Designing an antibody against Immunity protein 30

A helix-borne tryptophan stands out among the many acidic side chains at this site on Immunity protein 30 from Marininema mesophilum. Every structure and outcome here is a computed prediction, untested by experiment.

Target, possibly one domain of the protein: MYLEIGWPDFFKRGNEMIDSMDLIKELKDISLLETEDQCIKFEEIFAELYKRDDAKEYLEDLLEVFDDDVEAEEVMWSLLHYIETMPLHLLYKKILFKIEYLLNNAEYWTETIHYRMLNDDEAREVYKILFDDSNDQTKSLVKDLLNKIKNEDAVRFESKVDYVLGE

Starting antibody Fv: VH: EVQLQESGPSLVKPSQTLSLTCSVTGDSVTKHPMSWIRKFPGNKLEYMGYIKRSGGARYHPSLKSRISITRDTSKNQHYLQLSSVTTEDTATYYCANRHHQYWGEGTLVTVSA VL: DIVLTQSPATLSVTPGDSVSLSCRASQSVGNMLHWYQQKSHESPRLLIKYADMLESGIPSRFSGSGSGTDFTLSINSVETEDFGMYFCQQSYWGPRTFGGGTKLEIK

Predicted starting complex, target first:
Amino acid sequence: MYLEIGWPDFFKRGNEMIDSMDLIKELKDISLLETEDQCIKFEEIFAELYKRDDAKEYLEDLLEVFDDDVEAEEVMWSLLHYIETMPLHLLYKKILFKIEYLLNNAEYWTETIHYRMLNDDEAREVYKILFDDSNDQTKSLVKDLLNKIKNEDAVRFESKVDYVLGE
Amino acid sequence: EVQLQESGPSLVKPSQTLSLTCSVTGDSVTKHPMSWIRKFPGNKLEYMGYIKRSGGARYHPSLKSRISITRDTSKNQHYLQLSSVTTEDTATYYCANRHHQYWGEGTLVTVSA
Amino acid sequence: DIVLTQSPATLSVTPGDSVSLSCRASQSVGNMLHWYQQKSHESPRLLIKYADMLESGIPSRFSGSGSGTDFTLSINSVETEDFGMYFCQQSYWGPRTFGGGTKLEIK
Repeated sequence: MYLEIGWPDFFKRGNEMIDSMDLIKELKDISLLETEDQCIKFEEIFAELYKRDDAKEYLEDLLEVFDDDVEAEEVMWSLLHYIETMPLHLLYKKILFKIEYLLNNAEYWTETIHYRMLNDDEAREVYKILFDDSNDQTKSLVKDLLNKIKNEDAVRFESKVDYVLGE
Repeated sequence: EVQLQESGPSLVKPSQTLSLTCSVTGDSVTKHPMSWIRKFPGNKLEYMGYIKRSGGARYHPSLKSRISITRDTSKNQHYLQLSSVTTEDTATYYCANRHHQYWGEGTLVTVSA
Repeated sequence: DIVLTQSPATLSVTPGDSVSLSCRASQSVGNMLHWYQQKSHESPRLLIKYADMLESGIPSRFSGSGSGTDFTLSINSVETEDFGMYFCQQSYWGPRTFGGGTKLEIK
């Protein structure tokens, strides 16, 4: 992914910065990335949010940008790598809070997030702690997801999934 | 587990419309973009198009004038229609999810007089 | 359309050999290049996604490498079940396209 430095500063309106929530709303509006212009705009907004370093405050809304209909998947990978720079406890707490939304709207990206979690020892430990504290509905959704991963590739994932689920 | 199965006629006459059904079990057609791919004699694969989770469709430009991909959420099925077929449309037709993790078994359609 | 050129067209090997299959794109596709196996009378099976990510359930003897225009699928110690067709596919902008395939056959 290439970010162009020196683009016009359309993140200002007169003397005021455009609010980060409005930028995230714009990301959601163009998230299907069906045109080259939408991809350029997505990357420009993303670069601006990256500079502001306030994404932790809007992580729930950033998670809603994932969408299985997205044409330019390389931009979804950039979003995924960005959220993975957040403190793991915050990230997985918000993912678990949004798990039903994510599974309904972005199952492919939700599975990708969980494959990456299972393959990272620290992430797996943090996730297990948060899973154990989750309510019954969240636990049921996560069990279905992780058991799907286990059933598709037991050689790589059975022990990791069983660990997280406490089985 | 997600399972996909194609069904439809195995023989179609030139100039007719080819109509195929993809039946989905184990998940909802509204959760995943679904695509159609065909394999010609000689092992050439062609991506035909897909239907978005939201219900809109995108098509390969070479087929855009003749192709329609739709779905019926109550039956958990999606459909391919290809109009004005010729013998060059003879192929094995597959349905798959957009990321191609799950494929149907494929159905051979022969176009001949 | 982005054209994917696979080589060789046919590769004859003995089980236990290690092999590499090439896919070249007519323009850069970044890492948006995927590999499929298709055996006789079966549907295609996804092996490698995004150039180098092994799909769930695929044996670790399969691996992928490359970016931009040049990509390689490697099979370490070919097994008898690996014989068949191999296709690359790109999912970069525009129409998705497949390569012409490489046939892996027993020597």

H: and L: mark the antibody's heavy and light chains, each numbered sequentially; unprefixed residues belong to the target. Each mutant is built on the current lead, the best design so far.

1. Q: L:M32, in CDR-L1, rests against E74. Is L:M32→K predicted to bind more or less avidly than the starting design?

A: Far less avidly. No reliable binding pose emerges. Despite the acidic neighbour, this position may need methionine's nonpolar surface more than a positive charge.

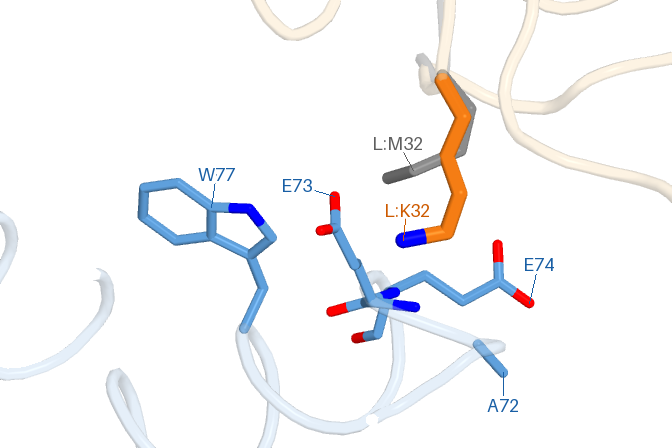
L:M32→K, laid onto the earlier pose near E73, E74 and W77, with the old side chain gray, the new one orange and target residues blue. Dashes in these pictures mark polar contacts in a single prediction; the text follows the consensus of the predictions, so the two can differ.

2. Q: L:N31, in CDR-L1, has no lasting target contact. Does L:N31→F improve predicted affinity?

A: Yes, and the mutant becomes the lead. The ring only grazes E74, and L:R96 gains a hydrogen bond to the E71 backbone while other polar contacts lapse. These shifts do not clearly explain the gain.

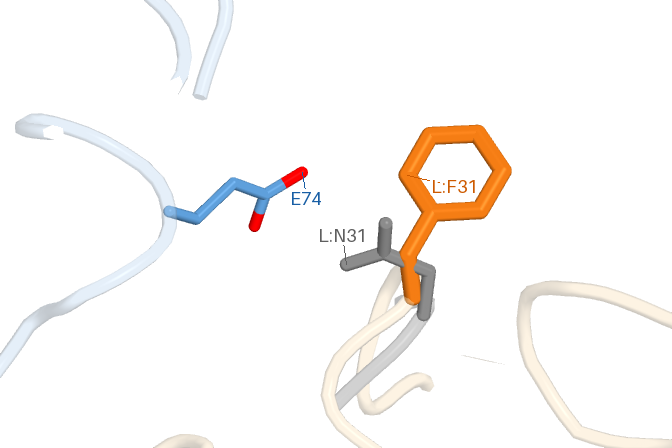
L:N31→F beside E74.

3. Q: H:K31, in CDR-H1, forms a salt bridge with E107, and L:G94, in CDR-L3, brushes E71. Would H:K31→G/L:G94→D be expected to outcompete the current lead?

A: No, it would plausibly lose. The bridge disappears and the aspartate puts negative charge near E71. Either could be responsible.

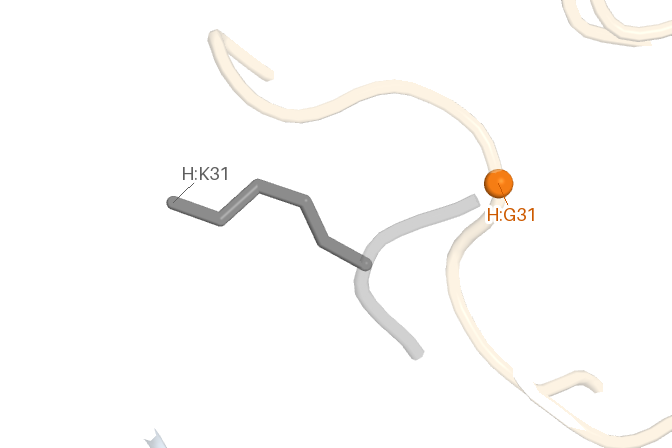
H:K31→G, with the old binder laid onto the new pose and no target residue near enough to draw.

4. Q: In CDR-H2, the H:S54 backbone hydrogen-bonds to D69, and H:R58 pairs with E34. Would H:S54→N/H:R58→N alter predicted binding?

A: Essentially no, so the lead stays. H:N54 keeps the backbone bond, H:N58 hydrogen-bonds to E71, and H:R98 regains a salt bridge with E71. These may offset the lost E34 pairing.

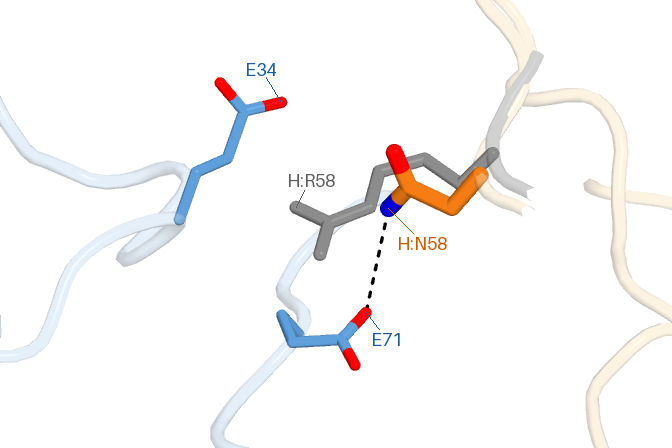
H:R58→N with E34 and E71.

5. Q: H:H99, in CDR-H3, hydrogen-bonds to E73 and lies against Y108. What would you expect from H:H99→F?

A: Expect stronger binding; this mutant takes the lead. Phenylalanine gives up the hydrogen bond but nestles against D68, E73 and Y108. A nonpolar side chain seems to suit this spot better than a polar ring.

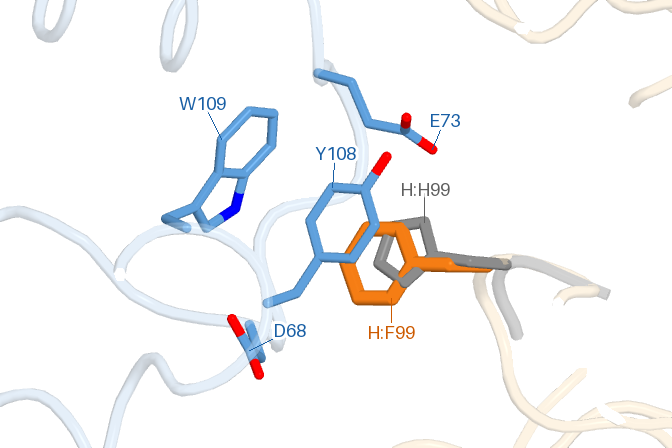
H:H99→F among D68, E73, Y108 and W109.

6. Q: H:S54 hydrogen-bonds to D69, H:R58 now pairs with E71, L:G30 has no steady contact, and L:Y92 leans on E74. Where should H:S54→R/H:R58→K/L:G30→K/L:Y92→L rank in predicted binding?

A: Above the current lead, which it replaces. H:R54 forms salt bridges with D67 and D69 and meets target L32. L:L92 still covers E74, while both lysines make only glancing contacts. Arginine's fit to the acidic loop is an appealing explanation, but no change is isolated.

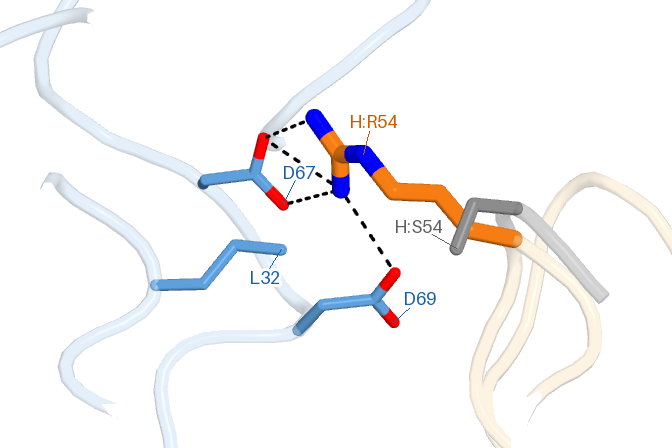
H:S54→R with target L32, D67 and D69.

7. Q: H:M34, in CDR-H1, has no steady contact. H:R98, in CDR-H3, pairs with E73 and hydrogen-bonds to the V70 and E71 backbone. Is H:M34→W/H:R98→K predicted to bind more or less avidly?

A: More avidly, and both changes carry forward. H:K98 bonds to the backbone of D68 and V70, while H:W34 stays off the target. Lysine may fit the loop's carbonyls better, or tryptophan may help from within the antibody.

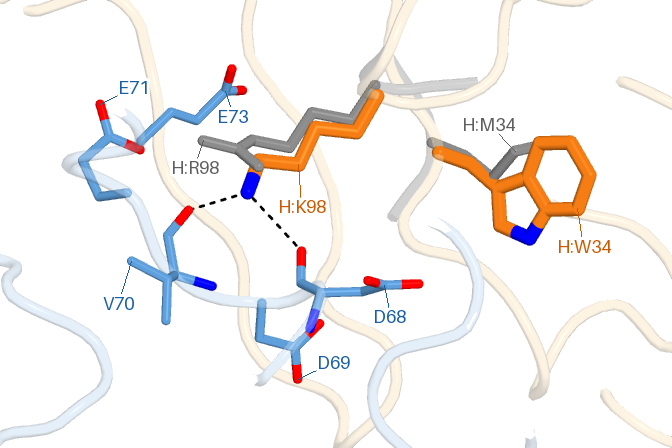
H:M34→W/H:R98→K near D68, D69, V70, E71 and E73.

8. Q: H:R54 bridges D67 and D69. In CDR-L2, L:Y50 hydrogen-bonds to E73 and Y108 and lies against W77 and Y108, L:M53 touches W77, and the L:E55 backbone bonds to R156. Does H:R54→H/L:Y50→R/L:M53→K/L:E55→Q improve predicted affinity?

A: No, it drops sharply, and the lead stands. H:H54 loses the bridges, L:R50 retains only W77, L:K53 loses contact, and L:Q55 merely skims R156. Stripping charge from the acidic loop's partner while adding it at the aromatic patch probably suits neither surface.

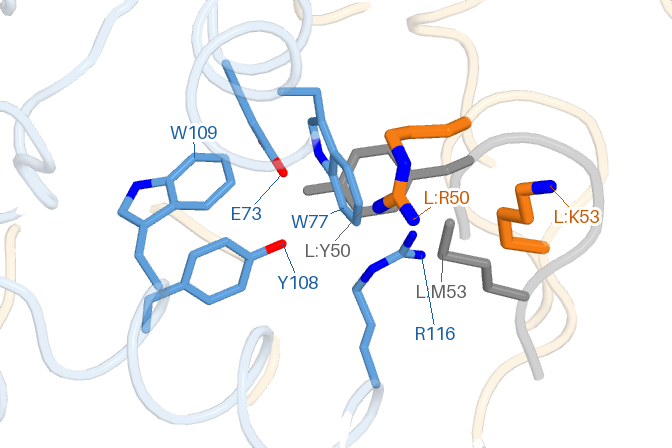
L:Y50→R/L:M53→K with E73, W77, Y108, W109 and R116.

9. Q: H:R53, in CDR-H2, engages D67, D69 and the backbone of N104 and N105. L:M32 lies against E73 and E74. Would H:R53→K/L:M32→N be expected to outcompete the current lead?

A: No, it would plausibly lose. H:K53 bridges D67 and D69 but drops the bonds to the asparagines' backbone. L:N32 trades packing for a hydrogen bond to E74. Given mutant 1, losing methionine is a reasonable suspect.

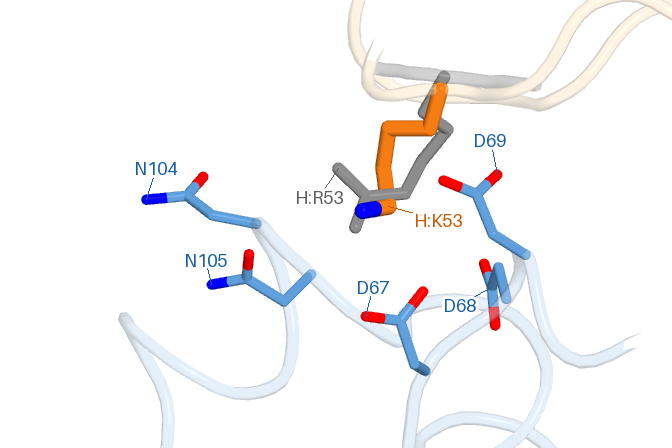
H:R53→K with D67, D68, D69, N104 and N105.

10. Q: L:Y50 contacts W77 and hydrogen-bonds to E73 and Y108. L:L54 rests on R156 and bonds to it through the backbone. Would L:Y50→W/L:L54→G alter predicted binding?

A: Yes, it weakens, so the lead stays. Tryptophan spreads across E73, W77, Y108 and W109 but loses the E73 hydrogen bond. Glycine keeps only the backbone bond to R156. The broader ring apparently cannot make up for these losses.

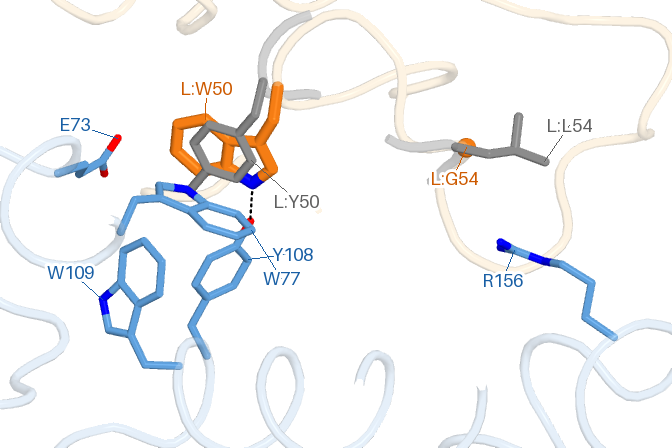
L:Y50→W/L:L54→G with E73, W77, Y108, W109 and R156.

11. Q: H:F99 sits against D68, E73 and Y108, and L:L92, in CDR-L3, against E74. What would you expect from H:F99→I/L:L92→N?

A: Expect much weaker binding, leaving the lead in place. H:I99 reaches only Y108, L:N92 scarcely meets E74, and H:K98 loses its bond to D68. Reduced nonpolar contact is a possible cause, though this pair cannot show which position matters.

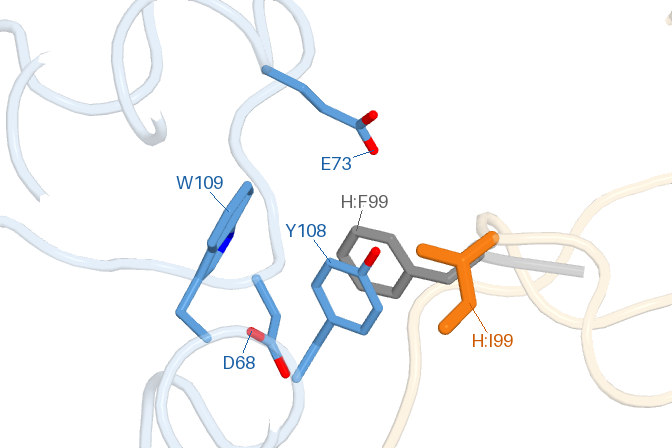
H:F99→I with D68, E73, Y108 and W109.

12. Q: H:H32, in CDR-H1, hydrogen-bonds to E107. H:H100, L:W93 and L:P95, in the CDR3 loops, have no steady contacts in the current lead. Where should H:H32→K/H:H100→G/L:W93→M/L:P95→Q rank in predicted binding?

A: Higher, making it the new lead. H:K32 forms a salt bridge with E107, although like-charged K148 is close. L:M93 settles against T35 and C39, its backbone bonding to E74, and L:G94 gains a backbone bond with E71. H:G100 and L:Q95 stay off the target. CDR-L3 may seat better, but the credit cannot be divided.

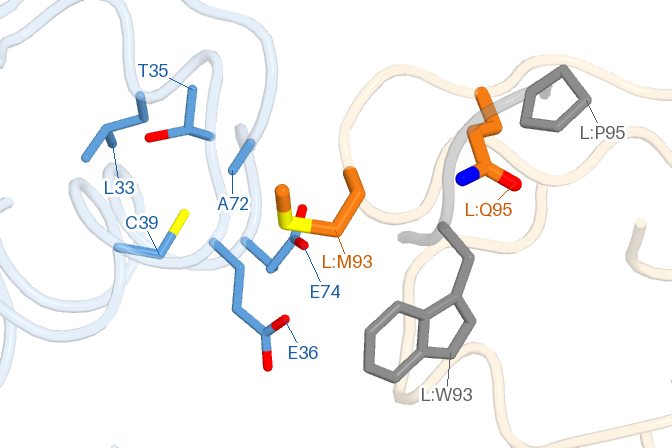
L:W93→M/L:P95→Q near target L33, T35, E36, C39, A72 and E74.

13. Q: H:F99 still touches D68, E73 and Y108. Is H:F99→I alone predicted to bind more or less avidly?

A: About equally, and the lead is kept. Isoleucine touches only Y108, so nonpolar contact there may suffice. This points toward L:L92→N in mutant 11, although the lead has since changed.

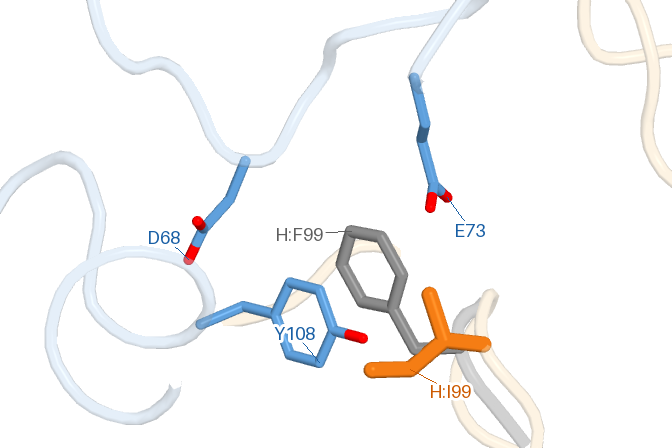
H:F99→I with D68, E73 and Y108.

14. Q: H:K98 bonds to the backbone of D68 and V70, beside H:F99 and its contacts with D68, E73 and Y108. Does H:K98→N/H:F99→I improve predicted affinity?

A: No, it drops, and the lead holds. H:N98 has no lasting contact, and H:I99 again meets only Y108. Since isoleucine alone is tolerated, the loss probably comes from asparagine, which lacks lysine's reach and charge.

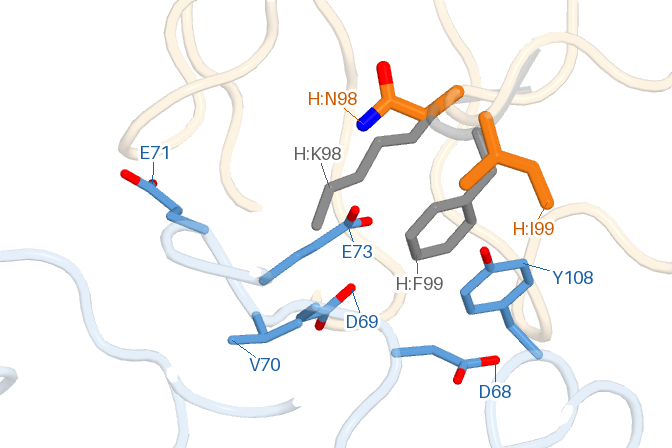
H:K98→N/H:F99→I with D68, D69, V70, E71, E73 and Y108.

15. Q: H:R53 contacts D69 and the backbone of N104 and N105, while framework residue L:K49 brushes Y108. Would H:R53→K/L:K49→S be expected to outcompete the current lead?

A: Plausibly not; they look evenly matched, and the lead stays. H:K53 exchanges its bonds to the asparagines for salt bridges with D67 and D69, and L:S49 remains marginal. Either basic residue seems acceptable at H:53, casting further suspicion on L:M32→N in mutant 9.

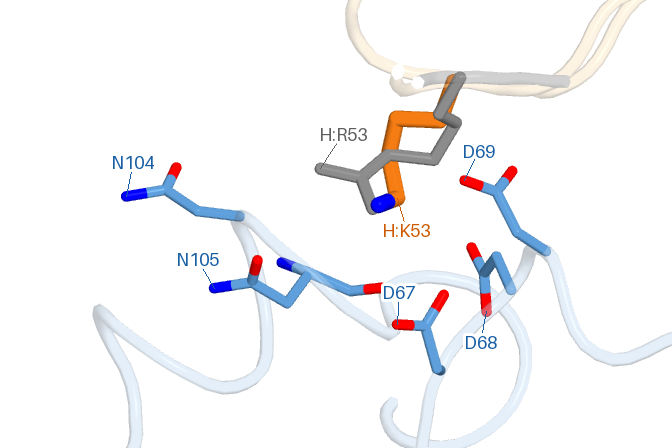
H:R53→K beside D67, D68, D69, N104 and N105.

The best design is mutant 12, which also carries the changes from mutants 2, 5, 6 and 7. It is predicted to bind far better than the start, with a confidently modelled interface.

Final design: VH: EVQLQESGPSLVKPSQTLSLTCSVTGDSVTKKPWSWIRKFPGNKLEYMGYIKRRGGAKYHPSLKSRISITRDTSKNQHYLQLSSVTTEDTATYYCANKFGQYWGEGTLVTVSA VL: DIVLTQSPATLSVTPGDSVSLSCRASQSVKFMLHWYQQKSHESPRLLIKYADMLESGIPSRFSGSGSGTDFTLSINSVETEDFGMYFCQQSLMGQRTFGGGTKLEIK

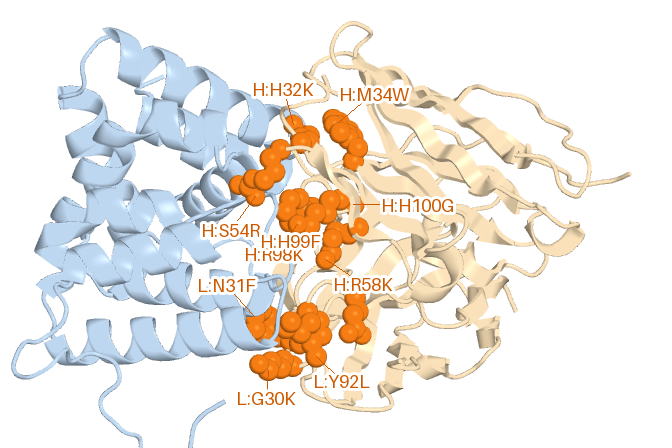
The final complex, with the target pale blue, the binder pale orange and side chains differing from the start as orange spheres.

The predictions favor long, basic side chains along the acidic D67–E71 loop: lysine or arginine at H:53, arginine at H:54 and lysine at H:98. Lysines at H:52 and H:32 pair with E34 and E107.

Around E73, E74, W77 and Y108, they favor nonpolar or aromatic residues: phenylalanine or isoleucine at H:99, phenylalanine at L:31, methionine at L:32 and L:53, leucine at L:92, and tyrosine at L:50, which also supplies hydrogen bonds. At the edges, L:M93 meets T35 and C39, and L:L54 meets R156. Many of these preferences rest on grouped changes and remain tentative.

The predictions argue against lysine at L:32 and asparagine at H:98. Less certainly, they disfavor asparagine at L:32 or L:92, positive charge against W77, and an acid facing E71. An acidic surface does not welcome positive charge everywhere: around E74, nonpolar contact appears to matter more.